# Fitting a nanobody to a helical face of bacterial superoxide dismutase

This site on a bacterial superoxide dismutase poses a mixed chemical problem. Its helices expose nonpolar side chains beside charged ones, and the flanking loops offer backbone groups. A binder has to cover the greasy surface while replacing the hydrogen bonds to water that it breaks along the way.

Target: MKKPAFLSILWVIAATGTLWAAMPRADAHCQIPCGIYDDPVRFTQLEEHIATIEKSMKQIIDLADEAEHANQLVRWVMNKEDHAGQFADIVTAYFLQQRIKPAAKDDDMYNDYIEHVTLCHKMLVTVMKAKQTTDLAHCETLRALVAEFRETYFHEH

Starting nanobody: QVKLEESGGGLVQAGGSLRLSCAASGRTSSISITGWFRQTPGKERELVAAIRSSGSGIHYADSVKGRFTISRDNAKSTVYLQMNSLKPEDTAVYYCAAFNVKAGSKYWGPGTQVTVSS

Folding the sequences together gives this model.
């Protein structure tokens, strides 16, 4: 008894489609249609960058006086500055440029627009200070700013 | 507030030697570590060697151990990379970087090309 060709083709198509849906992609953002955004992912990324900046600061502080850790200290300094840069890029390129829409003074959304821009500016100034120091207080300030921005952002969106 | 200038790059035959210099100016007392990095097109910068300002705490990448020597002259605020037994694989732009560990910050030099011909 020969198996019908249509059953084999249908089974292969279903398996292939499932594999595509289940595969993680480094380039998943490249497949998102124009005008569709994933705002919660961006807030998760901001929080992860803060955690990595903070970890880097703690490692720099712990290792600073030890003679034999030059390689590790170099790596932690570069990691801190890299993640501070990535945080700033999300705030500018994603939120300020793409998601926060200008509002005229007579628009009902004007005060929310001003609040969002002000929070983004505070985040950028604070992350610049985190990039330039090992002061852990900047990470606490960044967490508070991100939490406030999340609250006001998702209240509107 | 720290400026770095590399020199000593160029074209050399395989098996030859070059000596790179990294002269620092400005707030050089804030420098805790000086490192040499290298980069080929399409790849990330690779740490080659690092030295603490005290002269201790030296590190080399495995690919250069026994061939490269990092050293410093504190009076001249200069760090050297002596590159011996050069291979074509050592062809890259070499960057000097100065690290202020207490501030957790760094400065880069503009880079110098090293080309090793076979």
């Amino acid at each position: 008894m020969k198996k019908p060709a249509f059953l084999s083709i249908l089974w292969v198509i279903a398996a292939t489609g499932t594999l595509w849906a289940a595969m993680p992609r480094a380039d998943a953002h490249c497949q998102i249609p124009c005008g569709i955004y994933d705002d919660p992912v961006r807030f998760t990324q901001l929080e992860e960058h803060i955690a990595t900046i903070e970890k880097s600061m703690k490692q720099i502080i712990d290792l600073a006086d030890e003679a034999e850790h030059a390689n590790q200290l170099v790596r932690w300094v570069m990691n801190k500055e890299d993640h501070a840069g990535q945080f700033a890029d999300i705030v500018t390129a994603y939120f300020l440029q793409q998601r926060i829409k200008p509002a005229a003074k007579d628009d009902d959304m004007y005060n929310d627009y001003i609040e969002h821009v002000t929070l983004c500016h505070k985040m950028l100034v604070t992350v610049m200070k985190a990039k330039q120091t090992t002061d852990l207080a900047h990470c606490e300030t960044l967490r508070a700013l991100v939490a406030e921005f999340r609250e006001t952002y998702f209240h509107e969106h | 507030q720290v400026k770095l200038e590399e020199s000593g790059g160029g074209l050399v035959q395989a098996g030859g030697s070059l000596r790179l210099s990294c002269a620092a100016s400005g707030r050089t007392s804030s420098i805790s570590i000086t490192g040499w990095f290298r980069q080929t097109p399409g790849k990330e910068r690779e740490l080659v060697a690092a030295i603490r300002s005290s002269g201790s705490g030296i590190h080399y990448a495995d690919s250069v151990k026994g061939r490269f020597t990092i050293s410093r002259d504190n009076a001249k605020s200069t760090v050297y990379l002596q590159m011996n037994s050069l291979k074509p694989e050592d062809t890259a732009v070499y960057y000097c970087a100065a690290f202020n560990v207490k501030a957790g910050s760094k400065y880069w030099g503009p880079g110098t090309q090293v080309t090793v011909s076979s």

Numbering is sequential along each chain and follows no antibody scheme. Every structure and every effect on binding here comes from computation rather than experiment. Each step makes substitutions in the baseline, the best binder so far.

## Step 1: V101S

V101, in the binder's CDR3, rests against target A64 and L73. With V101S, the binder likely ranks below the baseline. The model cannot place it reliably, perhaps because serine gives up useful nonpolar contact. Valine stays.

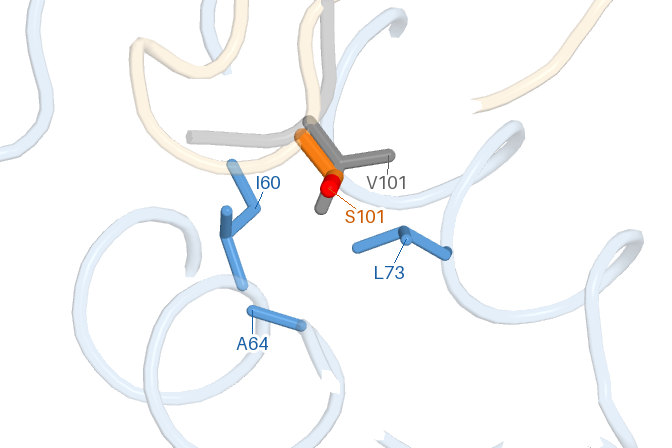
V101S is shown with the old side chain gray, the new one orange, and target I60, A64 and L73 blue. Dashes in these pictures mark polar contacts in a single prediction; some don't hold up in repeat predictions, and the text doesn't count them.

## Step 2: R52Y and K106S

In CDR2, R52 hydrogen-bonds to the backbone of target A64, E66 and A67. In CDR3, K106 lies against target M78 and forms a salt bridge with E81. Under R52Y and K106S, predicted binding is better, and both enter the baseline.

Y52 hydrogen-bonds to the target backbone at E66 and A70 and leans on A70. S106 keeps a backbone hydrogen bond to target E81 and replaces the salt bridge with a side-chain hydrogen bond. Either substitution could account for the gain.

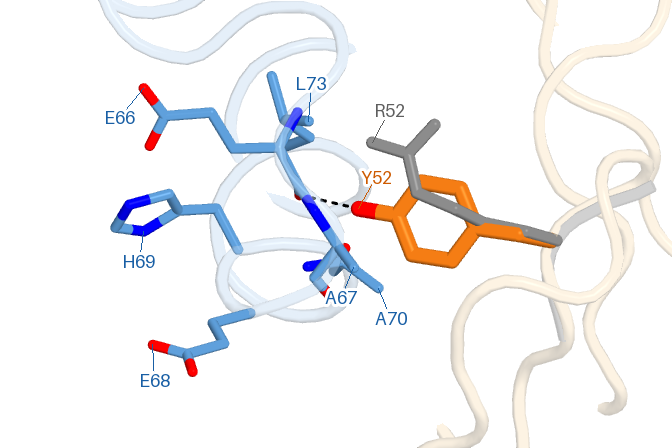
R52Y is shown near target E66, A67 and A70, with the old binder laid onto the new pose.

## Step 3: K102D and S106K

Binder K102 bonds through its backbone to target T134, while S106 engages target E81. The K102D, S106K form is predicted to grip far less tightly and is set aside. No dependable pose emerges. Since the starting design accommodates lysine at 106, I suspect the charge reversal at 102, though it is never tested alone.

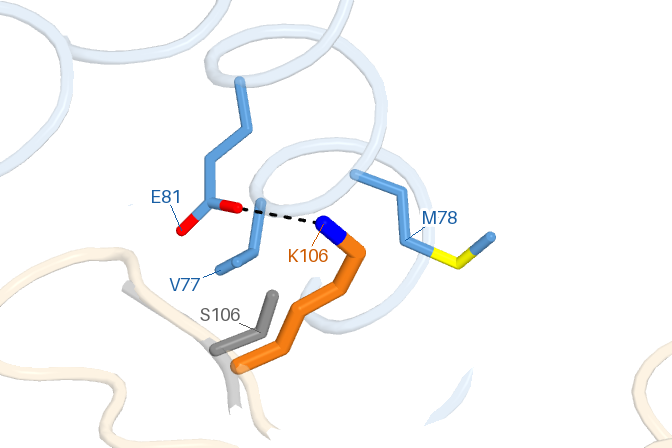
S106K is shown beside target V77, M78 and E81.

## Step 4: F99L

F99 in CDR3 covers target V74, V77 and M78. The expected effect of F99L is that binding gets weaker, so phenylalanine remains. Leucine reaches only V74; binder I33 also loses target V74, and Y52 loses its bond to target A70. The broad ring apparently spans this patch as leucine cannot.

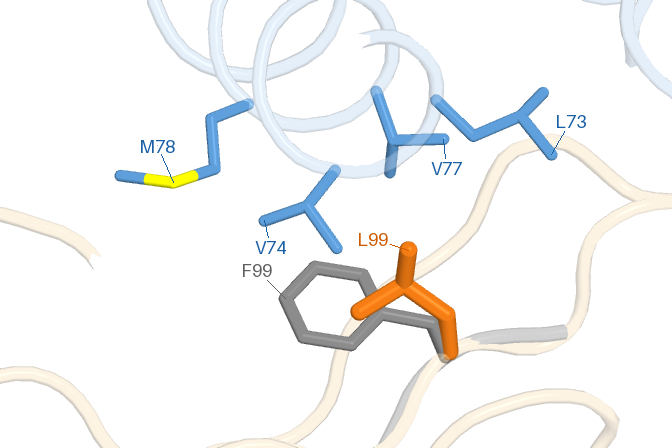
F99L is shown against target L73, V74, V77 and M78.

## Step 5: G104W

G104 in CDR3 makes a backbone hydrogen bond to target K80. With G104W, the binder likely ranks far below the baseline, which stands. There is no trustworthy pose, plausibly because an indole cannot fit where the loop runs so close to the target.

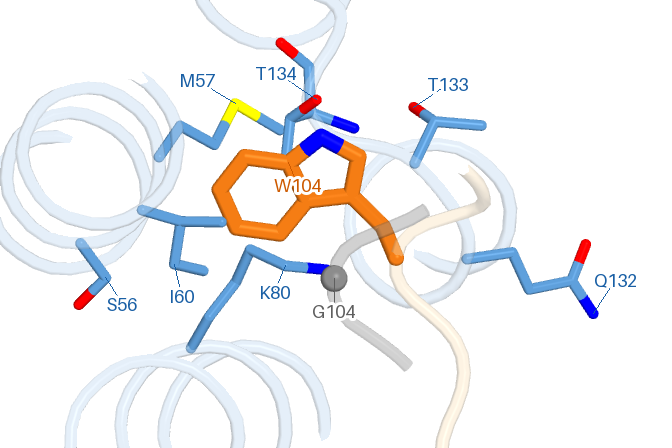
G104W is laid onto the earlier design's pose, near target M57, I60, K80 and T133.

## Step 6: Y52L and S106A

Binder Y52 bonds to the target backbone at E66 and A70, and S106 to target E81. Under Y52L and S106A, computed binding is far worse, and neither is kept. The model settles on no convincing arrangement. Both substitutions remove a hydroxyl, so lost hydrogen bonds are a reasonable explanation.

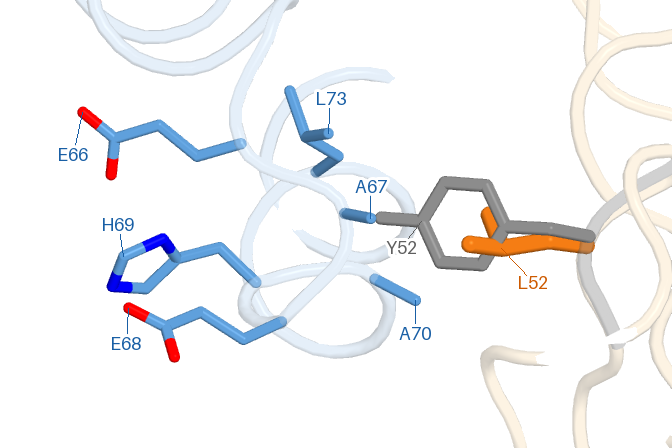
Y52L is shown beside target E66 through A70 and L73.

## Step 7: I33M

I33 in CDR1 contacts target A70 and V74. The I33M form is predicted to grip about as tightly, and the baseline keeps isoleucine. Methionine only grazes those residues. Binder Y52 trades its contacts with target A70 for D65, binder H59 picks up A70, and binder F37 loses target M78. These shifts may roughly cancel.

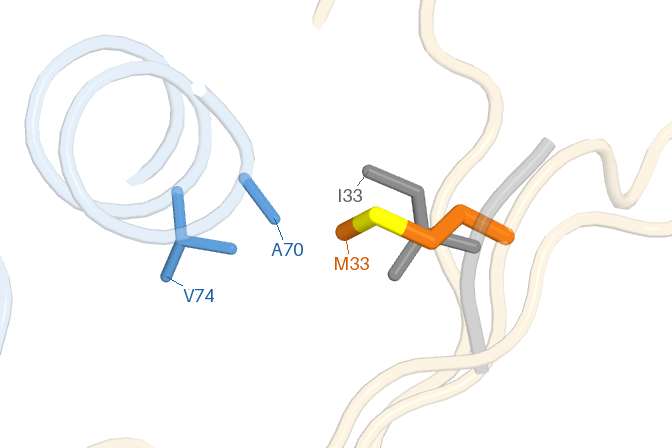
I33M is shown with target A70 and V74.

## Step 8: Y52L

Binder Y52 sits on target A70 and bonds to the backbone there and at E66. The predicted effect of Y52L alone is that binding gets weaker, so tyrosine stays. Leucine touches target A67 but offers no side-chain hydrogen bond, which probably explains the loss. The larger drop in step 6 suggests that S106A adds its own cost there.

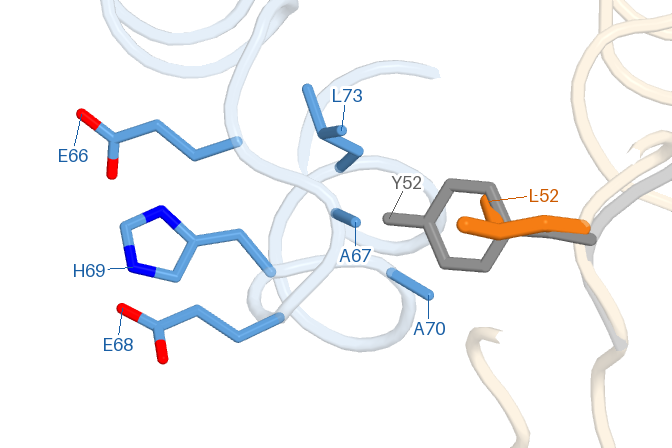
Y52L is shown near target E66, A67 and A70.

## Step 9: Y52R and G104S

Binder Y52 engages target E66 and A70, while the G104 backbone bonds to target K80. With Y52R and G104S, the binder likely ranks far below the baseline, and both are dropped. Its placement is uncertain. Arginine makes backbone bonds in the starting design, which points toward G104S, although the pair cannot separate their effects.

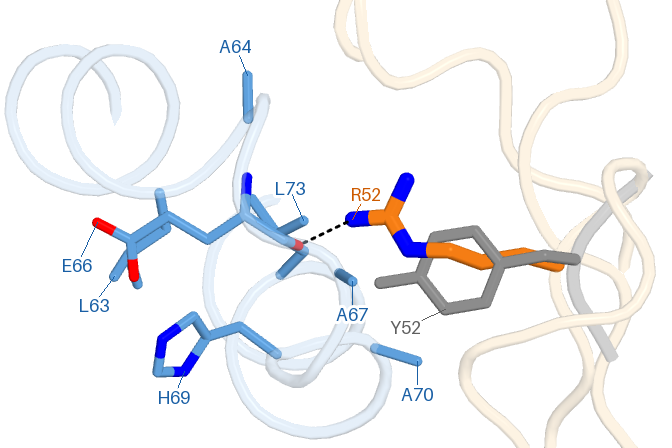
Y52R is shown with target A64, E66, A67 and A70.

## Step 10: F99L and S105A

Binder F99 covers the nonpolar patch, while S105 in CDR3 only brushes target V77, E81, K131 and Q132. Under F99L and S105A, modelled binding is far worse, leaving the baseline unchanged. No reliable complex forms. The drop exceeds that for F99L alone, so serine may matter more than its light contacts suggest.

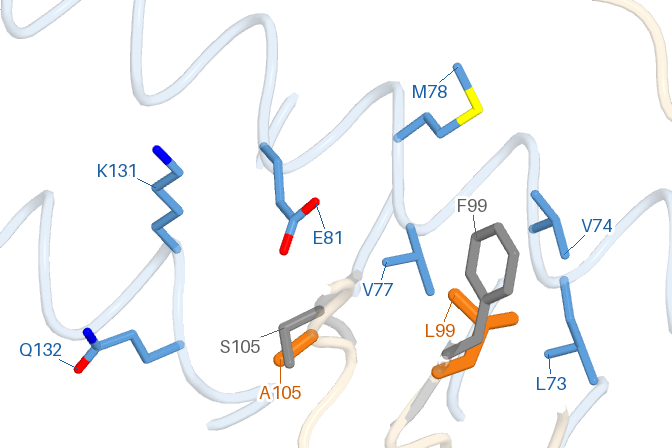
F99L and S105A are shown with target V74, V77, M78, E81 and Q132.

## Step 11: S105T

Binder S105 lies at the edge of contact with target Q132 and its surroundings. The S105T form is predicted to grip more tightly and becomes the baseline. Threonine settles against Q132, although binder F37 loses target V74. The added methyl probably fills a small gap without sacrificing the hydroxyl.

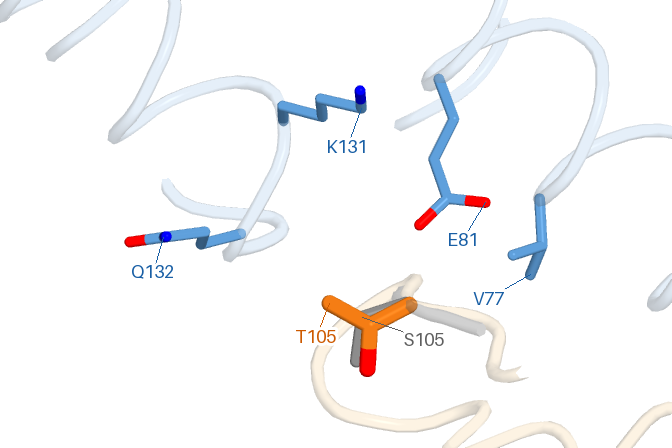
S105T is shown among target V77, E81, K131 and Q132.

## Step 12: G104F

Binder G104 still bonds through its backbone to target K80. The expected effect of G104F is that binding gets far weaker, so glycine stays. As with tryptophan, no credible pose results. The position may lack room, or the loop may need backbone angles that favor glycine.

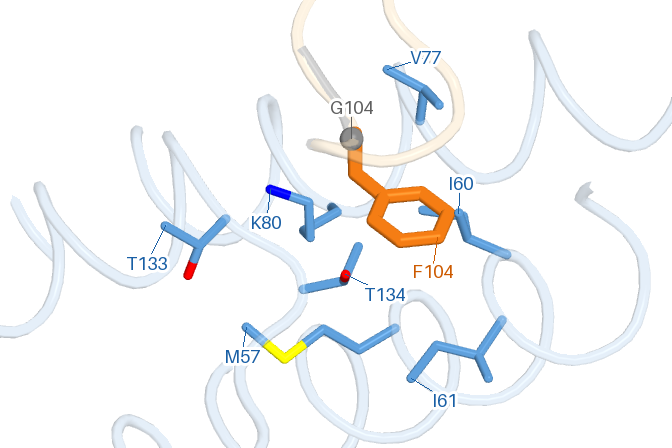
G104F is laid onto the earlier design's pose, near target I60, V77, K80 and T134.

## Step 13: V101S

Binder V101 contacts target A64 and L73, now in a baseline carrying Y52, T105 and S106. With V101S, the binder likely ranks alongside the baseline, which keeps valine. Serine holds both contacts and adds a hydrogen bond to target D65, possibly offsetting its smaller surface. Set against step 1, this suggests that a substitution's cost depends on the rest of the interface.

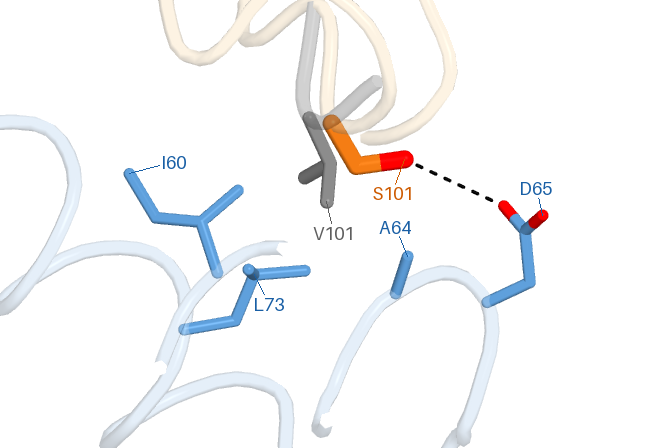
V101S is shown with target I60, A64, D65 and L73.

## Step 14: S106D

Binder S106 bonds to target E81 through both backbone and side chain. Under S106D, predicted binding is far worse, and serine is retained. There is no secure pose to inspect, but repulsion between aspartate and E81 would fit, since both lysine and serine can partner that carboxylate.

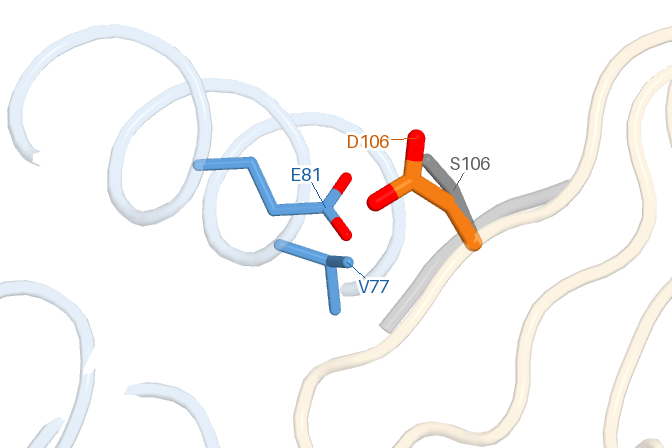
S106D is laid onto the earlier design's pose, beside target V77 and E81.

## Step 15: H59Y

H59 in CDR2 rests on target N71. The H59Y form is predicted to grip more tightly and is carried forward. Tyrosine covers target A70 as well as N71. Binder F37 regains target V74, while binder I33 loses target A70 and L73. The larger ring plausibly fits this end of the helix more fully.

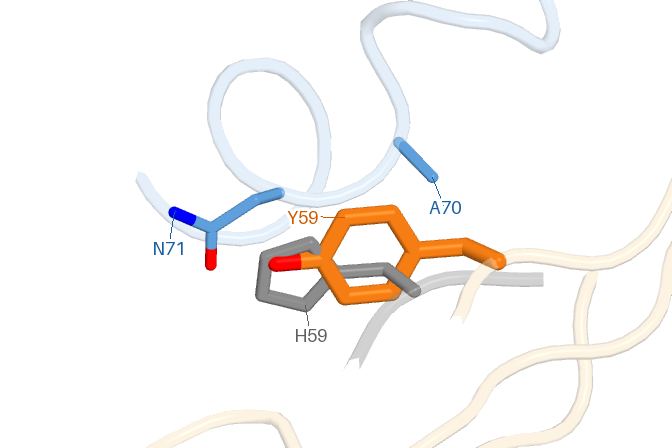
H59Y is shown against target A70 and N71.

## Step 16: S30I and V101S

S30 in CDR1 has no lasting contact with the target, and binder V101 now touches only target L73. The computed effect of S30I with V101S is that binding gets stronger, and both join the baseline.

I30 makes no persistent contact either, and S101 merely skims target I60, A64 and L73. Binder A103 gains a backbone-to-backbone hydrogen bond with target T134. CDR3 may have reseated, but the substituted residues' own contacts do not explain the gain, and neither can take sole credit.

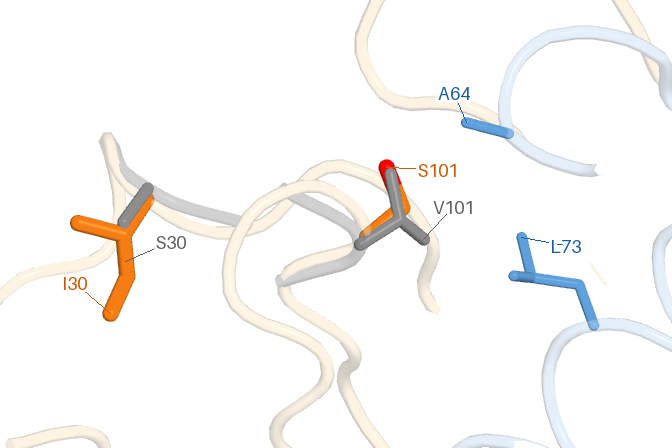
V101S and S30I are shown with target A64 and L73, with the old binder laid onto the new pose.

## Step 17: G104N and S106P

Binder G104 and S106 hydrogen-bond to target K80 and E81, respectively. With G104N and S106P, the binder likely ranks far below the baseline, and neither is adopted. The model finds no clear placement. Proline lacks both the backbone NH and the hydroxyl, and asparagine may crowd position 104; either could be responsible.

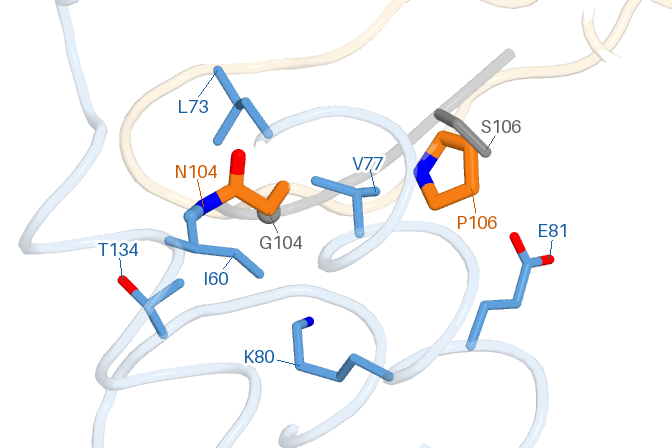
G104N and S106P are shown near target V77, K80, E81 and T134.

## The resulting design

The best design is that of step 16, carrying S30I, R52Y, H59Y, V101S, S105T and K106S. It is predicted to bind far better than the start, with a confidently modelled interface.

Final nanobody: QVKLEESGGGLVQAGGSLRLSCAASGRTSIISITGWFRQTPGKERELVAAIYSSGSGIYYADSVKGRFTISRDNAKSTVYLQMNSLKPEDTAVYYCAAFNSKAGTSYWGPGTQVTVSS

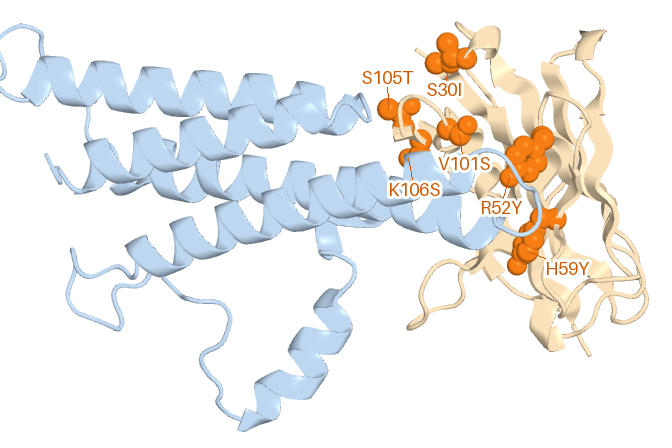
The whole final complex is shown with the target pale blue, the binder pale orange, and side chains that differ from the start as orange spheres.

## What this target wants

The predictions favor broad nonpolar cover over target V74, V77 and M78, supplied by binder F99 with framework F37 and W108. Around target E66 to N71, they favor tyrosines at binder positions 52 and 59, the first bonding to exposed backbone and both lying against A70.

Along CDR3, the backbone of binder residues 102 to 104 bonds to target T134 and K80. The favored continuation is glycine at 104, threonine at 105 against target Q132, and serine at 106 toward target E81. Binder I30 and S101 are supported only as a pair, and position 33 tolerates methionine.

The predictions argue against leucine at binder positions 52 or 99, an acidic side chain at 106, and bulky rings at 104. Smaller replacements for that glycine, aspartate at 102 and proline at 106 also look risky, though each appears only alongside another substitution.